# Reshaping a nanobody interface on an NfeD-like domain

A loop tryptophan is the only aromatic residue in this binding site, where it keeps company with valines, leucines, prolines and several acidic side chains. The target is an NfeD-like C-terminal domain-containing protein from Actinomycetes, and the binder is a nanobody. All structures and binding outcomes described here come from computation, not from measurement.

Target sequence: MARDASAVGRVGELVHPTRGADGPGEVKVRIRGASEIYLAWSEEPLPAGTAVLVVESRGARTVDVVPWSSPLPD

Starting nanobody: QLQLVESGGGLVQPGGSLRLSCAASGFTFSSFMQAWVRQPHGKGLEYIAIILSWGNKTYYSDSVKGRFTISRDNAKNTLYLQMNSLKPEDTAMYYCARLKSYKTGTRNYKGQGTQVTVSS

Folding the sequences together gives this model.
Amino acid sequence: MARDASAVGRVGELVHPTRGADGPGEVKVRIRGASEIYLAWSEEPLPAGTAVLVVESRGARTVDVVPWSSPLPD
Amino acid sequence: QLQLVESGGGLVQPGGSLRLSCAASGFTFSSFMQAWVRQPHGKGLEYIAIILSWGNKTYYSDSVKGRFTISRDNAKNTLYLQMNSLKPEDTAMYYCARLKSYKTGTRNYKGQGTQVTVSS
Repeated sequence: MARDASAVGRVGELVHPTRGADGPGEVKVRIRGASEIYLAWSEEPLPAGTAVLVVESRGARTVDVVPWSSPLPD
Repeated sequence: QLQLVESGGGLVQPGGSLRLSCAASGFTFSSFMQAWVRQPHGKGLEYIAIILSWGNKTYYSDSVKGRFTISRDNAKNTLYLQMNSLKPEDTAMYYCARLKSYKTGTRNYKGQGTQVTVSS
């Protein structure tokens, strides 16, 4: 069972920046009271500290993320 | 100015289908990721689908995967959500959202919403 699927739909924070297509960063996501760290890919480069939504798992503790702030905007 | 206007909501029976539209104006639509989010009455916002700015990659929450399809027409500045096999649990206010872009420094925006009610 892929543990990465537990992260999908959750908001996290990048602890290492992403480089778009050139390389992943790392996202920290809180799951059931514990912090988990995943490799994170995004369409555009995103700096560390960015709030992101995990939108898909690639397996092997690797996810896709998009910039996200909660609550969603007004 | 910047606007996202949802339409296409309504009352539908379980098992039915509905297609939502979101007309965008006041910004370069093709430069932004777009999303559909929903809010059931008395509950928080739930992400349901995201489409990248180029339209070539989509993401779905587990609750709608296989039943809903997000698409966009950049020439018409319009975002779509095709909803099939609707269930009472899909009843919610549905919002079109433009996701923030760090390249441009913009913030998230959502429209006023369109109500979808799935009931006998």

Residues are numbered sequentially along each chain, not by an antibody scheme. At the start, binder V37 and L99 rest against the tryptophan, target W68, while binder Y47, I50 and Y59 gather around target V55 on a strand. Each step mutates the nanobody and is compared with the baseline, the best design so far.

## Step 1: R107->G

R107->G is predicted to be harmless, and the baseline stays. The arginine only grazes target D74, and glycine has no lasting contact. Despite their opposite charges, the arginine and aspartate seem to gain little from each other.

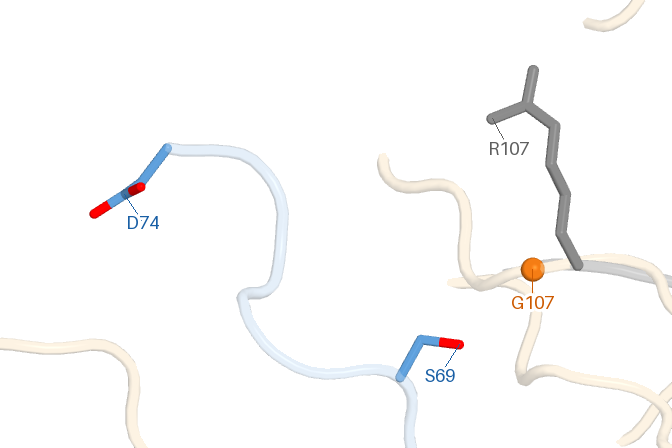
R107->G near target S69 and D74, with the old side chain in gray, the new residue in orange and target residues in blue. In every panel, a dashed line is a polar contact in that particular model; some don't hold up in repeat predictions, and the text doesn't count them.

## Step 2: N108->V

N108->V gives an equivalent predicted binder and is not kept. Asparagine lies against target L72, whereas valine merely brushes target S69. A hydrophobic replacement does not necessarily pack better, even with a leucine nearby.

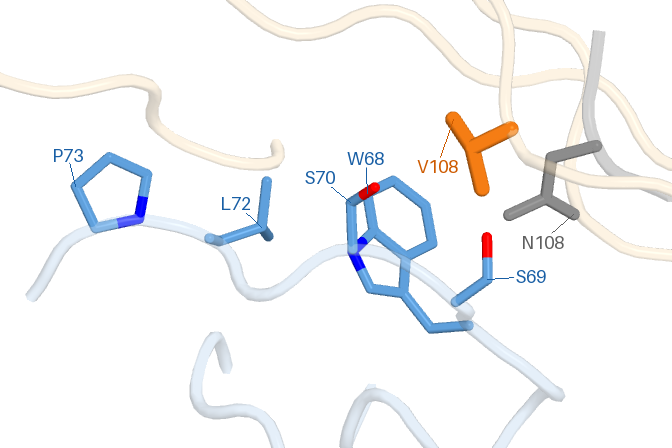
N108->V beside target W68, S69, S70, L72 and P73.

## Step 3: K100->A

K100->A is predicted to be helpful and enters the baseline. Lysine leans on target P67, which alanine hardly reaches, so the contacts do not explain the gain. One possibility is that a long, charged side chain is costly to confine beside this nonpolar patch.

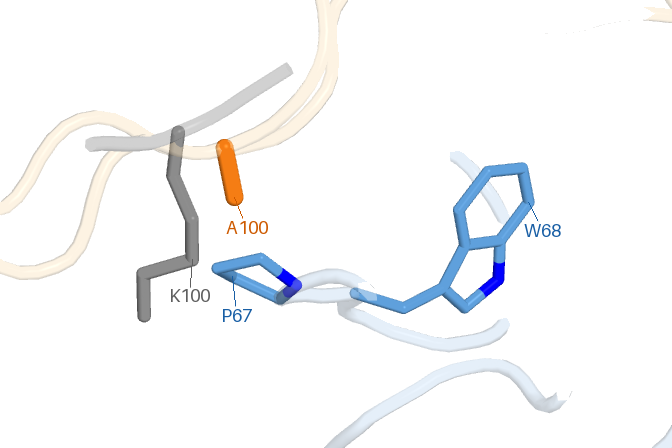
K100->A beside target P67 and W68.

## Step 4: I50->H and N108->Q

Together, I50->H and N108->Q make a poorer predicted binder, and both are dropped. Isoleucine skims target L53, V55 and V66, while histidine presses on V55 and hydrogen-bonds to its backbone. At binder position 108, glutamine bonds to the backbone of target P67, where the baseline's asparagine bonds to that of S69.

The nanobody also shifts. Its D62 gains a salt bridge to target R10, but its Y47 loses both packing and a hydrogen bond with target V55. The new bonds may not repay this disruption.

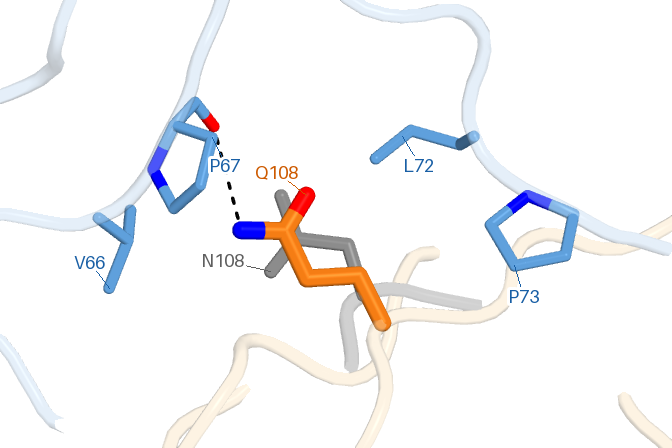
N108->Q near target V66, P67, L72 and P73, with the old binder laid onto the new pose.

## Step 5: R107->G and Y109->P

Pairing R107->G with Y109->P is predicted to be harmless, leaving the baseline in place. Both original side chains have only faint contact with the target's tail. Glycine's backbone gains a hydrogen bond to target S69, while proline finds no regular partner. Neither large side chain appears necessary.

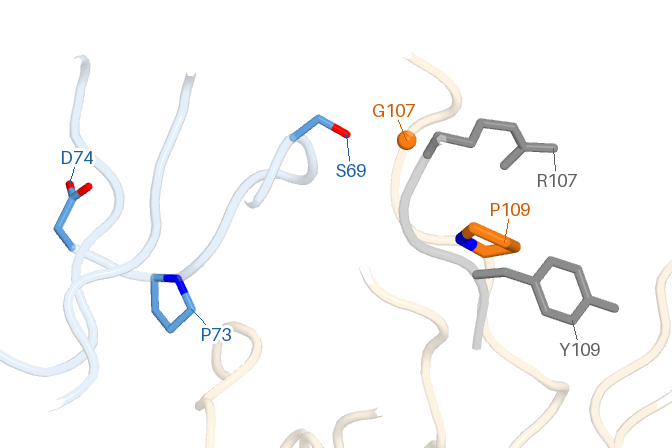
R107->G and Y109->P near target S69, P73 and D74.

## Step 6: Y59->L and Y102->P

Y59->L with Y102->P is predicted to be very harmful, and the pair is discarded. In the baseline, Y59 covers target V55, E56 and D64, and Y102 covers target L46, P47 and T50. The mutant cannot be placed reliably on the target, so its contacts are unknown. Losing the broad rings may remove essential packing, and proline may distort the binder's loop, but the mutations cannot be judged separately.

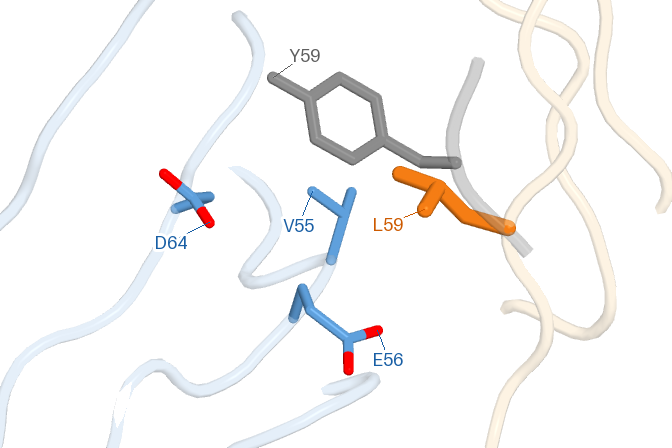
Y59->L with target V55, E56 and D64.

## Step 7: I50->T and N108->S

I50->T and N108->S leave predicted binding about level and are not adopted. Threonine, like isoleucine, sits loosely by target V55 and V66. Serine preserves the hydrogen bond to the target's S69 backbone but gives up packing on L72, suggesting that a small polar side chain can suffice here.

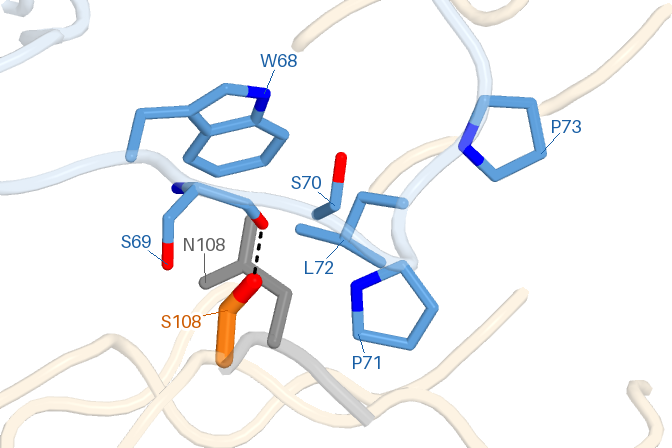
N108->S beside the target loop from W68 to P73.

## Step 8: R107->K

R107->K is predicted to be harmless, and the baseline holds. Arginine skirts target S69 and D74, while lysine keeps the charge and only a glancing contact with S69. This fits a position on the rim of the interface.

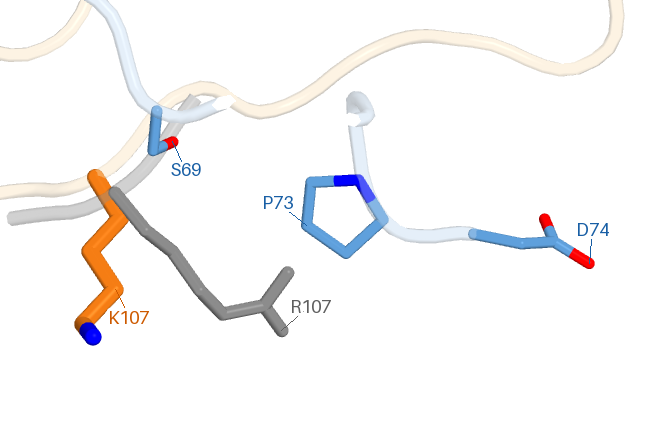
R107->K near target S69, P73 and D74.

## Step 9: M33->I and R107->Y

Combining M33->I with R107->Y yields a comparable predicted binder, which is set aside. Methionine rests on target V66, whereas the shorter isoleucine just brushes target P67. Tyrosine at 107 is as loosely engaged as arginine, grazing target S69 and S70. Neither replacement establishes firm contact.

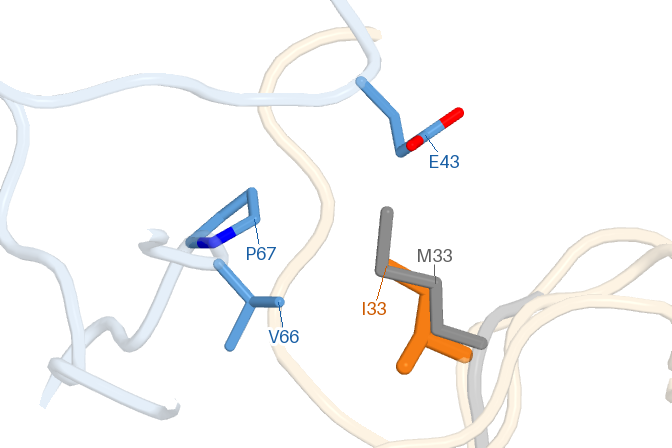
M33->I near target E43, V66 and P67.

## Step 10: L99->F and R107->K

L99->F plus R107->K is predicted to be harmful, so neither is retained. Leucine lies against target W68, but phenylalanine settles on target V66 instead, and the lysine has no stable contact. Since R107->K alone is neutral in step 8, phenylalanine is the likely cause. Its rigid ring may fit poorly beside the tryptophan.

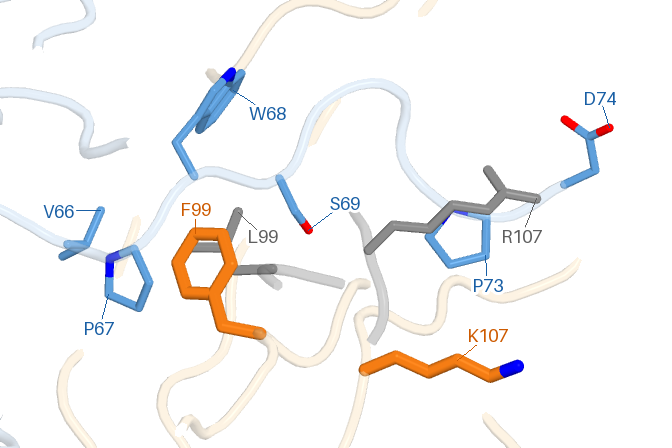
L99->F and R107->K with target V66, P67, W68 and S69.

## Step 11: I50->T

On its own, I50->T is predicted to be harmless, and the baseline is unchanged. Threonine sits closer to target V55 than isoleucine does, but binder Y47 loses its hydrogen bond to that valine's backbone. Binder L99 and N108 gain packing on target V66 and W68, respectively, so gains and losses may cancel.

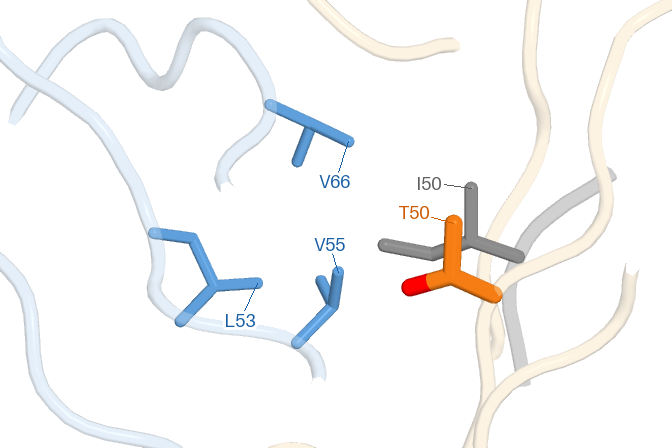
I50->T beside target L53, V55 and V66.

## Step 12: Y59->F and N108->D

With Y59->F and N108->D, predicted binding is much the same, and neither is carried forward. Phenylalanine covers target V55, E56 and D64 just as tyrosine does, suggesting that the ring matters more than its hydroxyl. Aspartate trades packing on target L72 for packing on S70 and further hydrogen bonding to S69 and S70. The cost of stripping water from its charge may offset those bonds.

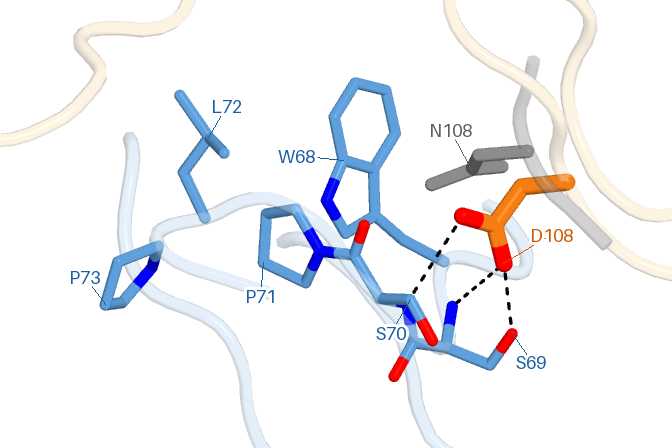
N108->D beside the target loop from W68 to P73.

## Step 13: M33->Y and R107->G

M33->Y with R107->G makes a far better predicted binder, and both join A100 in the baseline. Methionine contacts target V66, while tyrosine spans V66 and P67. Glycine remains marginal, near target S69. Elsewhere, binder L99 closes on target V66, and binder A100 and N108 on target W68.

R107->G changes little on earlier baselines, which points to tyrosine, although M33->Y is not tried alone. A flat ring plausibly suits the nonpolar surface of valine and proline.

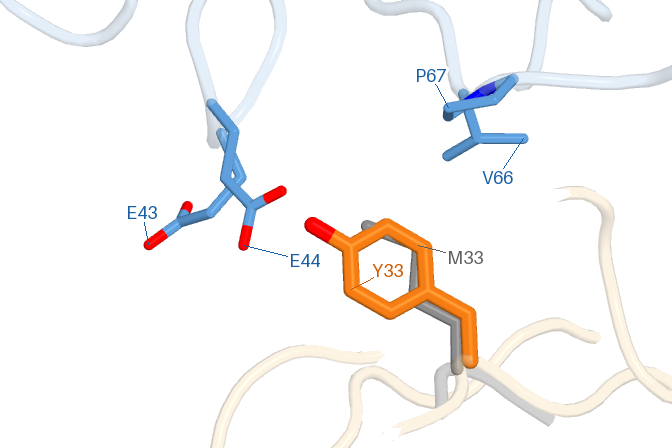
M33->Y near target E43, E44, V66 and P67.

## Step 14: L52->P and N108->P

L52->P and N108->P together are predicted to be strongly harmful and are rejected. Position 52 loses its hold on target E43. At 108, proline touches target L72 and P73 but forfeits asparagine's packing on W68 and hydrogen bonds to S69, consistent with its lack of any hydrogen-bond donor. Binder Y47 also lets go of target V55. Either proline, or both, could be responsible.

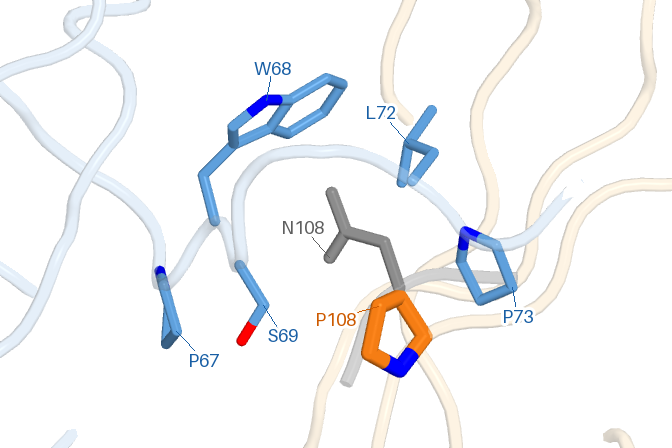
N108->P near target P67, W68, S69, L72 and P73.

## Step 15: N108->S and Y109->H

The combination of N108->S and Y109->H is predicted to be harmless but does not replace the baseline. Serine exchanges asparagine's packing and hydrogen bonds for light contact with target S69, L72 and P73. Histidine, like tyrosine, stays at the fringe near target P73. The contacts leave it unclear why these losses cost so little.

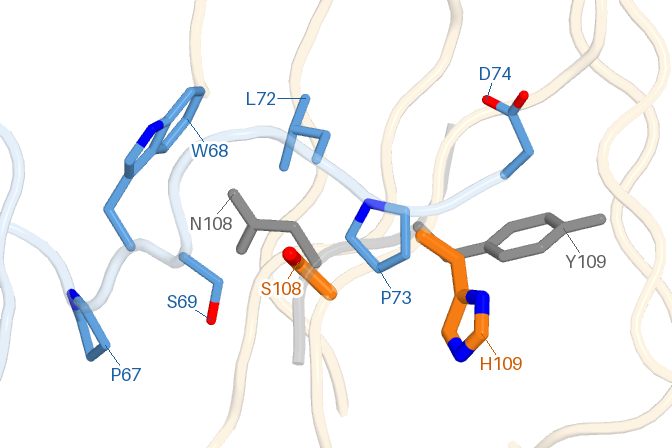
N108->S and Y109->H near target W68, S69, L72, P73 and D74.

## Step 16: Y33->E

Y33->E gives a far poorer predicted binder, so tyrosine stays. Where the ring covers target V66 and P67, glutamate scarcely reaches V66. This single mutation shows that position 33 matters. Lost packing is a likely reason, perhaps compounded by a negative charge near target E43.

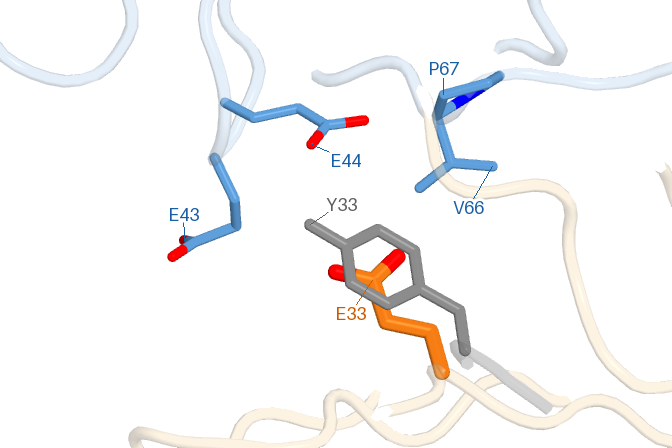
Y33->E near target E43, E44, V66 and P67.

## Step 17: L99->N and N108->T

L99->N with N108->T is predicted to be helpful, and both enter the baseline. At 99, asparagine gives up leucine's contact with target V66, stays against W68 and adds a hydrogen bond to the P67 backbone. At 108, threonine keeps the packing on target W68 and the bond from its own backbone to S69. It leaves target L72 and bonds to the backbone and side chain of S70.

Binder A35 also meets target W68, although Y33 loses contact with target P67. Compact polar residues may satisfy this loop without crowding the tryptophan, but the credit belongs to the pair.

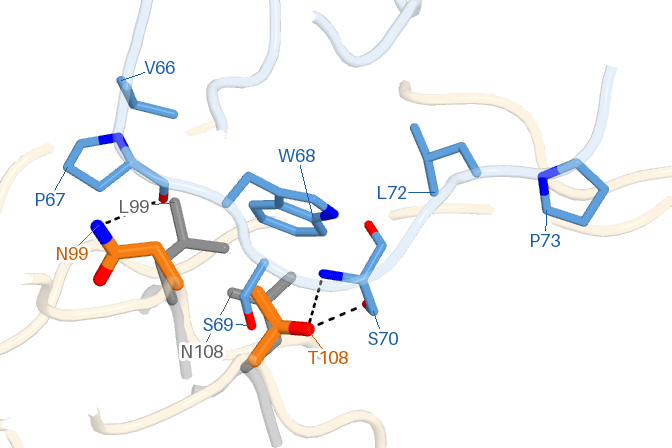
L99->N and N108->T with target V66, P67, W68, S69, S70 and L72.

## The resulting design

The best design carries M33->Y, L99->N, K100->A, R107->G and N108->T, and is a far better predicted binder than the start.

Final nanobody: QLQLVESGGGLVQPGGSLRLSCAASGFTFSSFYQAWVRQPHGKGLEYIAIILSWGNKTYYSDSVKGRFTISRDNAKNTLYLQMNSLKPEDTAMYYCARNASYKTGTGTYKGQGTQVTVSS

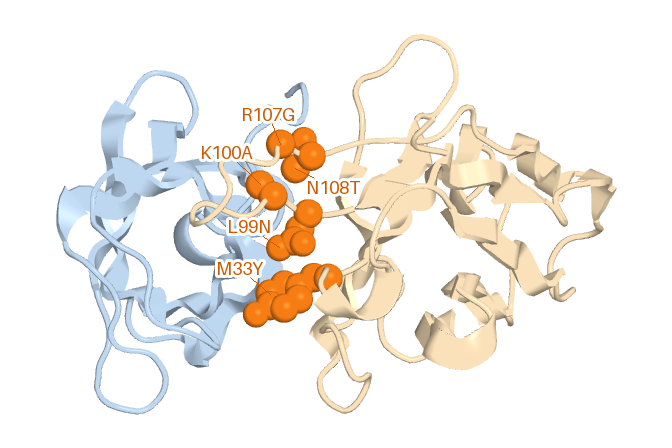
The final complex, with the target in pale blue, the binder in pale orange and side chains that differ from the start as orange spheres.

## What this target wants from a binder

The predictions favor aromatic rings over the target's nonpolar patches. The clearest case is tyrosine at binder position 33, against target V66. Binder Y47 and Y59 flank target V55, with phenylalanine tolerated at 59, and binder Y102 covers target L46 and P47. In the final model, binder K57 and K65 add salt bridges to target E43 and E56.

Around target W68, the predictions favor compact side chains: alanine at binder position 100, with asparagine at 99 and threonine at 108 together supplying hydrogen bonds to the loop. Binder positions 107 and 109 tolerate varied replacements, as does 108 among small residues, and 50 accepts isoleucine or threonine.

The predictions argue against glutamate at binder position 33 and, probably, a bulky ring at 99. They also disfavor three combinations whose members are not tested separately: histidine at 50 with glutamine at 108, leucine at 59 with proline at 102, and prolines at both 52 and 108.